The target is an NAD(P)H-dependent oxidoreductase from Clostridium.

Target sequence: MKLDRKDIIDIFNFRFATKEFTGEIIPKEDMEMIAETARLSPSSFGLEPWKFLIVENKELIKEISEVSWGFQRQASTTSHIVIALTKAGSEVKYDSDYIRNLWINTKGVSEEFFEGIKDVLKNFQVGKLEADETNEKLLEWSKRQTYIALGNMMTAAAMREIDSCAIEGFDKEKVEEILAKKGLLDKEKYELTYLIAFGYRKEDPNRKKSRLPKSEVIQWVE

Starting minibinder sequence: SAEEVLGMMFADDFILAIAQYFVAKADDILADPNATSEEIAKMESRLEVAIKHLEEKPELSDDEKKVLKELKERLKKIRKKRRAQ

Folding the sequences together gives this model.
Amino acid sequence: MKLDRKDIIDIFNFRFATKEFTGEIIPKEDMEMIAETARLSPSSFGLEPWKFLIVENKELIKEISEVSWGFQRQASTTSHIVIALTKAGSEVKYDSDYIRNLWINTKGVSEEFFEGIKDVLKNFQVGKLEADETNEKLLEWSKRQTYIALGNMMTAAAMREIDSCAIEGFDKEKVEEILAKKGLLDKEKYELTYLIAFGYRKEDPNRKKSRLPKSEVIQWVE
Amino acid sequence: SAEEVLGMMFADDFILAIAQYFVAKADDILADPNATSEEIAKMESRLEVAIKHLEEKPELSDDEKKVLKELKERLKKIRKKRRAQ
Repeated sequence: MKLDRKDIIDIFNFRFATKEFTGEIIPKEDMEMIAETARLSPSSFGLEPWKFLIVENKELIKEISEVSWGFQRQASTTSHIVIALTKAGSEVKYDSDYIRNLWINTKGVSEEFFEGIKDVLKNFQVGKLEADETNEKLLEWSKRQTYIALGNMMTAAAMREIDSCAIEGFDKEKVEEILAKKGLLDKEKYELTYLIAFGYRKEDPNRKKSRLPKSEVIQWVE
Repeated sequence: SAEEVLGMMFADDFILAIAQYFVAKADDILADPNATSEEIAKMESRLEVAIKHLEEKPELSDDEKKVLKELKERLKKIRKKRRAQ
């Protein structure tokens, strides 16, 4: 379906980092759609190095907010949060069980074809990404993929007039410990990347968006 | 070049993208007078398994038909280069 250019821009003007919501609960079907846009997001090599926890549980939301300076005002009125996890660098290495399973079982390639794919991925990870024994560059590469899904979720929500706030202001270790104690995070396989709160704005923003001039950000090369 | 094909890693069809990379890498190896027998044998195996994978699919897209033809052409050339060593 082709949308008018103005309608597309209006979606992006609608979206704001909403700090207070009404408390109204987003329909399950809308949250399912938002989560599906994350799952359908593109990633380098089709890596899909992500997992998304859709949280309705108000006690868990409160517990997370208590260690998250960037999530204080939203926590009591948000409808849902999404916790975005990124696979550990070791899990996305060319010779990991995850990569083997992804290509053979999900993508449906033969063992012999996978050996060629594994070599291509190795050359990319060791050469271009300059990954070493710490796997830190693999993790950072994977986080970049997980942030593609963030943009997609916020945009999709705005198309339904659902507000959101992306959050990086949390104590990563303390949130991960909360999640691990509840059996929601295997710290050897995943790292917390961001939170995003969803709901309906309590009030319209009282200021327009502020952005750098178009000429400083967008250059046509003709 | 093989490097230009790697820039397609955000492609929706990664199997097709990898097959296209194998075609480009074969051309690099064919053009390299210093290619080792190990590199040539590895490229031959890559071409063979990519061809087998595509031929086993019940239906091929136009792009898959094109790359399958290209893979077969490169396999013949790689085998000729292997025998010349």

Nothing here was measured in an assay: the structures and all effects on binding are a model's predictions.

What does R46M, a replacement in the binder's third helix, do? It is predicted to be harmless, with no gain, so the starting design remains the parent sequence, the best so far and the basis for the next trial. Binder Arg46 forms a salt bridge with target Asp119. Uncharged methionine gives that up and only grazes target Gly116, while binder Phe22 loses its own contact with that glycine. This suggests that the salt bridge contributes little.

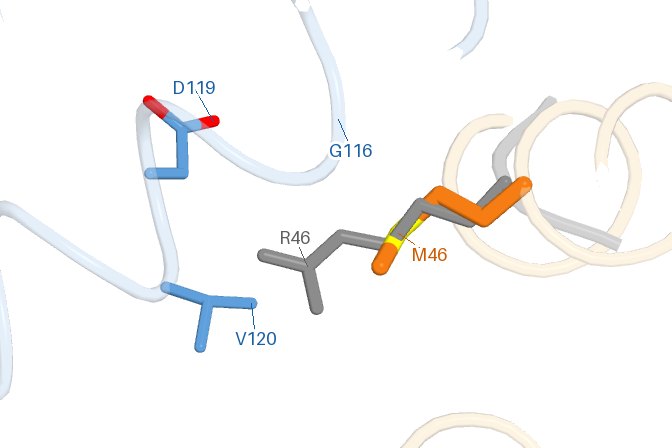
R46M is shown with the old side chain in gray, the new one in orange, and target Gly116, Asp119 and Val120 in blue. These views use one predicted model apiece and draw its polar contacts as dashes; the text follows the consensus of the predictions, so the two can differ.

How do L6M in the first helix and F22N in the second fare together? Predicted affinity falls, and neither is kept. In the parent sequence, Leu6 just reaches target Val120, and Phe22 lies against target Phe113 and Gly116. The variant cannot be placed on the target with confidence, so its contacts are unknown. Trading an aromatic ring for a small polar amide on a nonpolar surface is a plausible cause, but this trial cannot separate the two replacements.

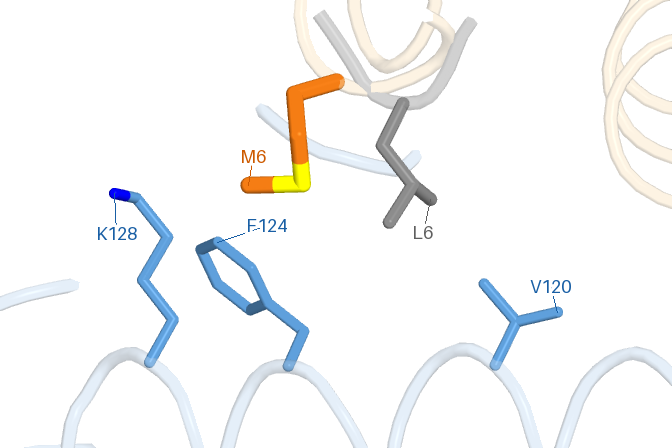
L6M is shown with target Val120, Phe124 and Lys128.

What happens when Y21Q in the second helix is paired with R46E? Predicted affinity holds about steady, and the parent sequence stays. Binder Gln21 rests against target Val120 as the tyrosine did, so that contact does not require a ring. Binder Glu46 meets target Gly116, but it puts a negative charge near target Asp119 where there was a salt bridge. That the pair is tolerated again suggests that charge at position 46 matters little.

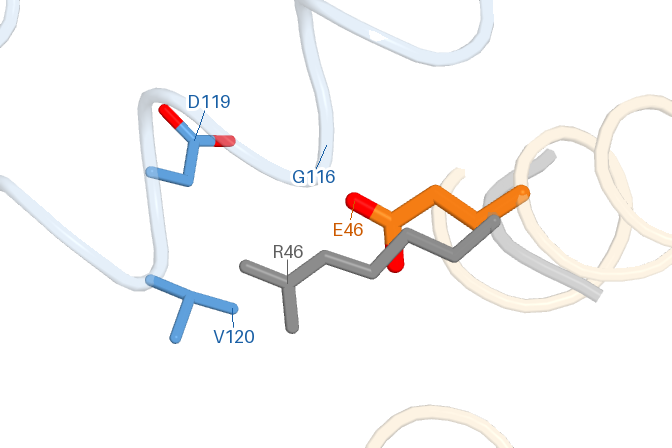
R46E is shown beside target Gly116, Asp119 and Val120.

Does shortening a side chain in the second helix, with I18V, make a difference? The replacement is predicted to be harmless, though it is not carried forward. Binder Ile18 sits against a hydrophobic patch made of target Phe113, Ile117 and Val120. Valine, one carbon smaller and branched in the same way, keeps the first two but no longer reaches Val120. What remains appears to be enough.

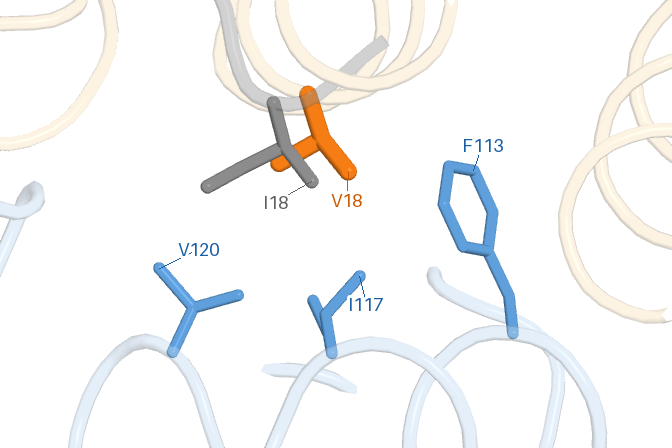
I18V is shown with target Phe113, Ile117 and Val120.

What about I18M at the same position? Predicted affinity is about the same, so the parent sequence keeps Ile18. Flexible, nonpolar methionine covers target Phe113, Ile117 and Val120, just as isoleucine does. Binder Phe14 also picks up a contact with target Val109, without evident benefit. The patch seems to accept more than one hydrophobic shape.

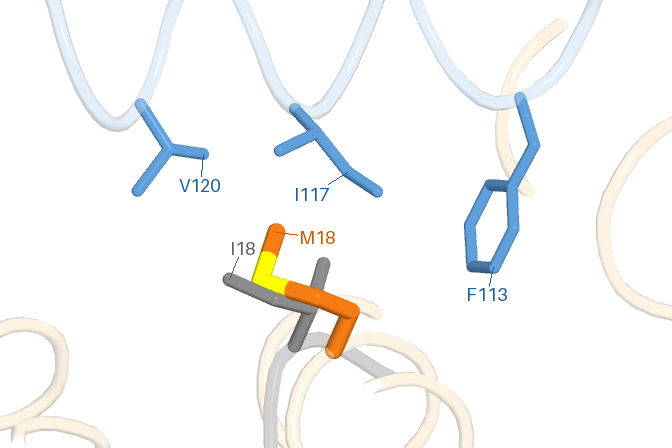
I18M is drawn alongside target Phe113, Ile117 and Val120.

How does the design respond to M9Q, in the loop between its first two helices? This replacement is predicted to be harmful and is set aside. Binder Met9 makes a hydrogen bond from its backbone to that of target Phe45. With glutamine, no reliable bound arrangement emerges. Glutamine has the same backbone groups to offer, so the known contact does not explain the loss.

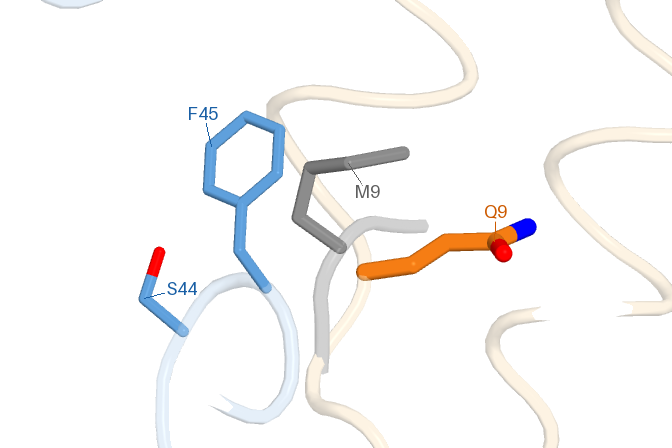
M9Q is shown with target Ser44 and Phe45.

What does F10S do in the same loop? Predicted affinity falls, and the parent sequence is retained. The ring of binder Phe10 nestles among target loop residues Pro42, Ser43 and Ser44, together with Ile148 from a target helix. The serine variant's position on the target is too uncertain to read contacts from. A small hydroxyl side chain probably cannot fill the space or bury the surface that the ring does.

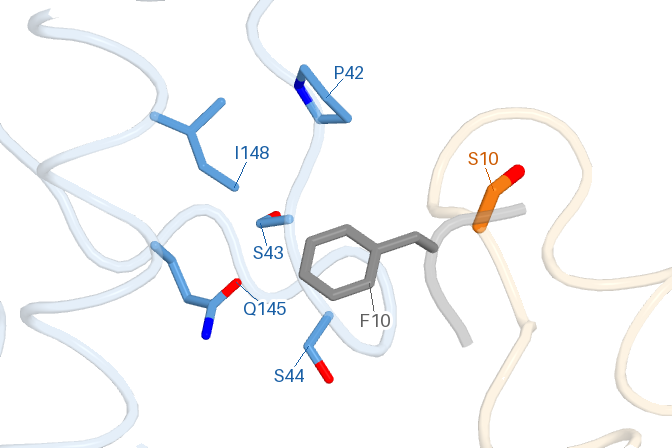
F10S is shown among target Pro42, Ser43, Ser44, Gln145 and Ile148.

What comes of putting a ring into the second helix with I15F? It is predicted to be harmless but no better, and Ile15 stays. Either side chain touches target Val109 and Phe113. Binder Phe22 meanwhile exchanges its contact with target Gly116 for one with Ile117. There seems to be room for a larger hydrophobic residue at position 15, but no reward for it.

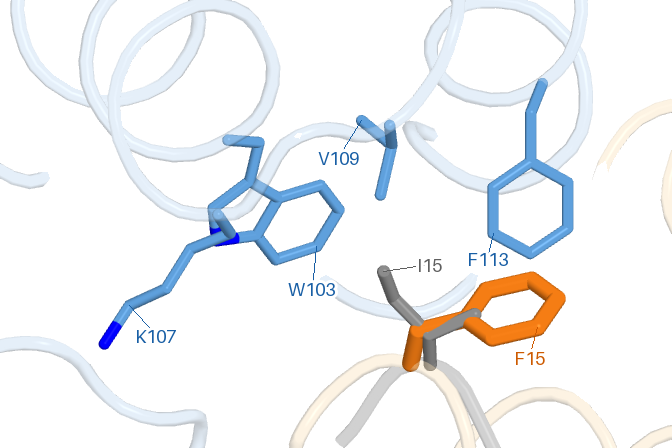
I15F is shown with target Trp103, Lys107, Val109 and Phe113.

What if M9G removes the side chain at position 9 altogether? Predicted affinity is essentially unchanged, as is the parent sequence. Binder Gly9 preserves the backbone hydrogen bond with target Phe45, which suggests that the main chain does the important work here. The result with glutamine is therefore unlikely to reflect simply the loss of methionine's side chain.

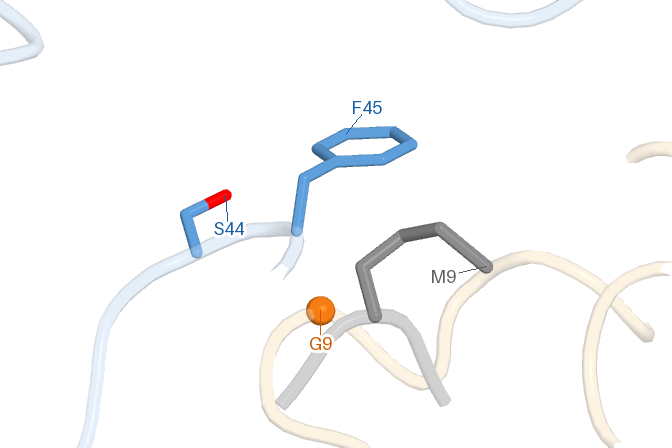
M9G is drawn next to target Ser44 and Phe45.

How does the combination of A19M in the second helix and R46H in the third perform? Predicted affinity rises, and this variant becomes the parent sequence. Binder Ala19 has no consistent contact with the target, whereas the longer Met19 reaches the ring of target Phe113. Binder His46 replaces the arginine's salt bridge with a hydrogen bond to the same target Asp119, and it also lies against target Gly116. Added nonpolar burial and a compact polar contact could each help, but neither replacement is tried alone.

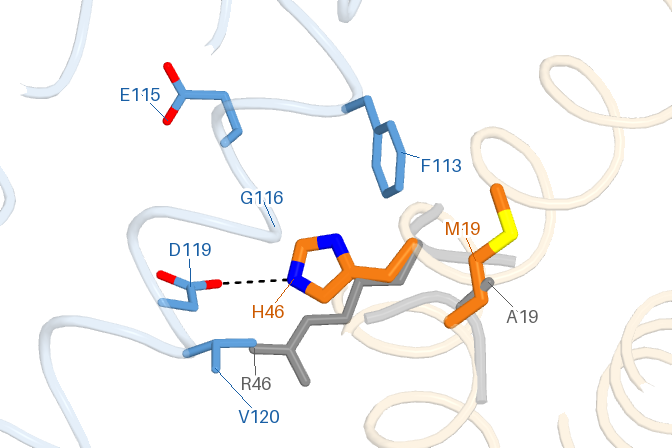
R46H and A19M are shown with target Phe113, Glu115, Gly116, Asp119 and Val120.

What is the effect of F10Q on this new parent sequence? It is predicted to be harmful, so Phe10 stays. Binder Gln10 gains a hydrogen bond to target Gln145 and still touches Ser43, but the ring's contacts with target Pro42, Ser44 and Ile148 disappear. Taken with F10S, this suggests that the site favors a broad nonpolar side chain, whose loss a new hydrogen bond does not repay.

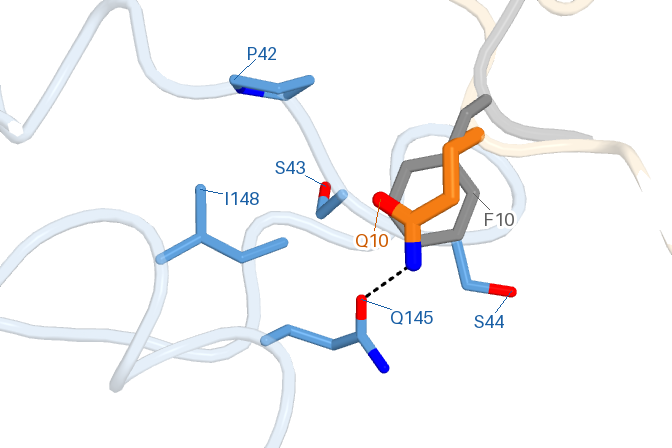
F10Q is shown among target Pro42, Ser43, Ser44, Gln145 and Ile148.

What follows from V49A in the third helix? The replacement is predicted to be helpful and joins the parent sequence. Binder Ala49 touches target Glu112 and Phe113, exactly the residues that valine does, so the contacts alone do not account for the gain. Alanine generally suits a helix better than beta-branched valine, and its smaller size may ease the fit, but both explanations are inferences.

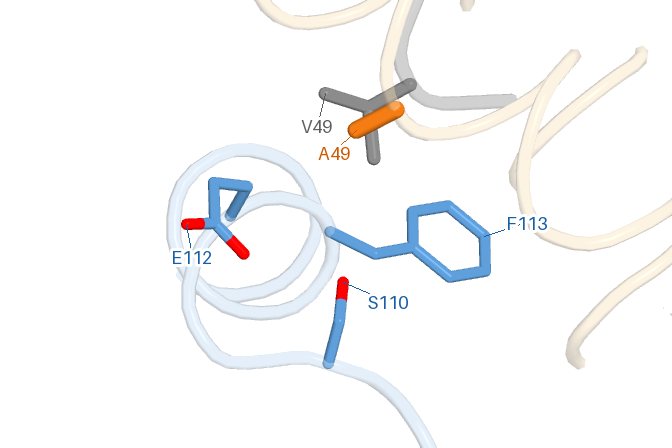
V49A is shown with target Ser110, Glu112 and Phe113.

Does it matter if I18L moves the branch point of the side chain at position 18? Predicted affinity falls, and isoleucine is retained. Binder Leu18 keeps target Ile117 and Val120 but trades Phe113 for Trp103. Binder His53 also loses target Phe113, although binder Ala50 gains it. Valine and methionine both preserved the contact between position 18 and Phe113, so its loss may be what sets leucine apart. Those trials used an earlier parent sequence, however, which makes the comparison imperfect.

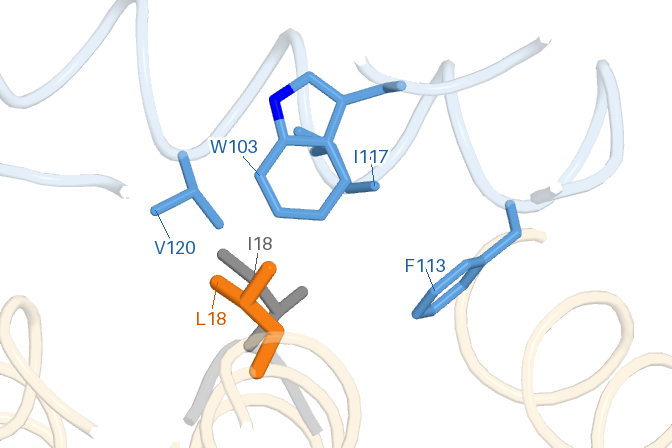
I18L is shown with target Trp103, Phe113, Ile117 and Val120.

How does F14P, near the start of the second helix, fare? Predicted affinity rises, and Pro14 is carried forward. In the parent sequence, Phe14 touches target Phe45, Gly46 and Trp103. Proline keeps Phe45 and Trp103 and meets Lys107 in place of Gly46. Elsewhere, binder Leu6 takes over from Met9 against target Phe124, binder Ile18 gains target Trp103, and binder Phe22 gains target Val120. Proline disrupts the middle of a helix but often suits its first turn, and here its compact, rigid ring may let neighboring residues settle more closely against the target.

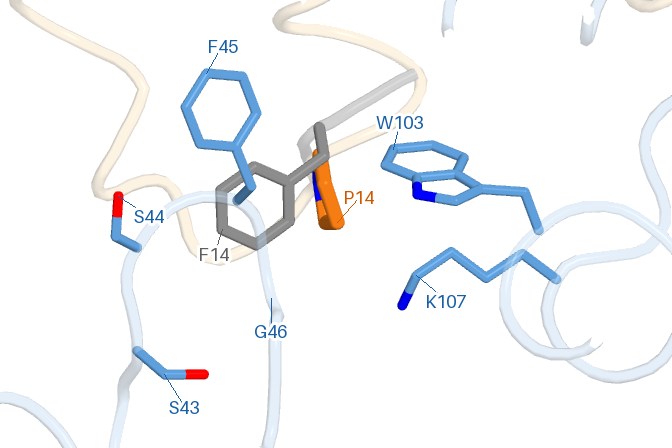
F14P is shown with target Ser43, Ser44, Phe45, Gly46, Trp103 and Lys107.

What does M43Y do in the third helix? It is predicted to be helpful and is kept. Binder Met43 makes no lasting contact with the target, and Tyr43 only brushes target Asp119 and Val120. Its neighbor, binder Lys42, now also rests against Asp119, its salt bridge partner. The tyrosine may act by steadying this edge of the interface, since its own light contacts hardly explain the gain.

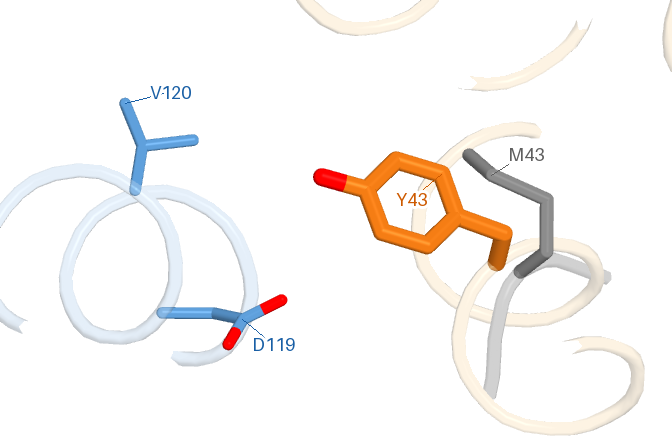
M43Y is shown beside target Asp119 and Val120.

The best design of the series carries F14P, A19M, M43Y, R46H and V49A. Its predicted binding is far better than that of the starting design, and its interface is modelled with confidence.

Final sequence: SAEEVLGMMFADDPILAIMQYFVAKADDILADPNATSEEIAKYESHLEAAIKHLEEKPELSDDEKKVLKELKERLKKIRKKRRAQ

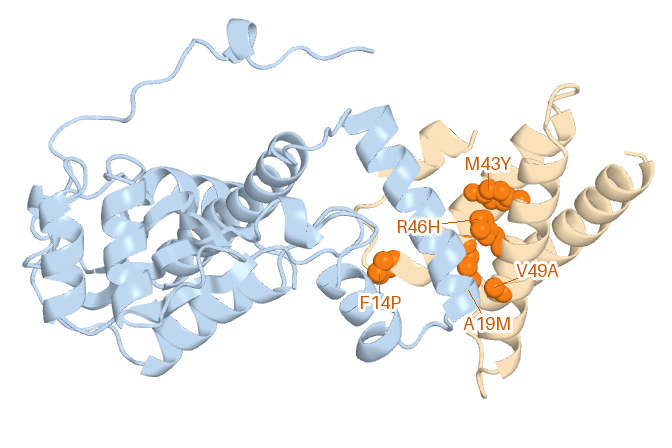
The whole final complex is shown with the target in pale blue, the binder in pale orange, and the side chains that differ from the start as orange spheres.

For this target, the predictions favor a binder that anchors a loop against target residues Pro42 to Phe45. That loop is best served by phenylalanine at position 10, which also reaches target Ile148, and by a backbone hydrogen bond from position 9, which either methionine or glycine supplies.

They also favor broad hydrophobic cover around target Trp103, Val109, Phe113, Ile117 and Val120. Binder Ile15, Ile18, Met19, Tyr21 and Phe22 provide it, with proline preferred to phenylalanine at 14 and Leu6 reaching target Phe45 and Phe124. Position 15 tolerates phenylalanine, and position 18 tolerates valine or methionine. In the third helix, the favored design sets small Ala49 and Ala50, along with His53, against target Phe113, and places Lys42, Tyr43 and His46 around target Asp119. A positive charge at 46 appears unnecessary.

The predictions argue against serine or glutamine at binder position 10, glutamine at 9, leucine at 18, and the pairing of methionine at 6 with asparagine at 22.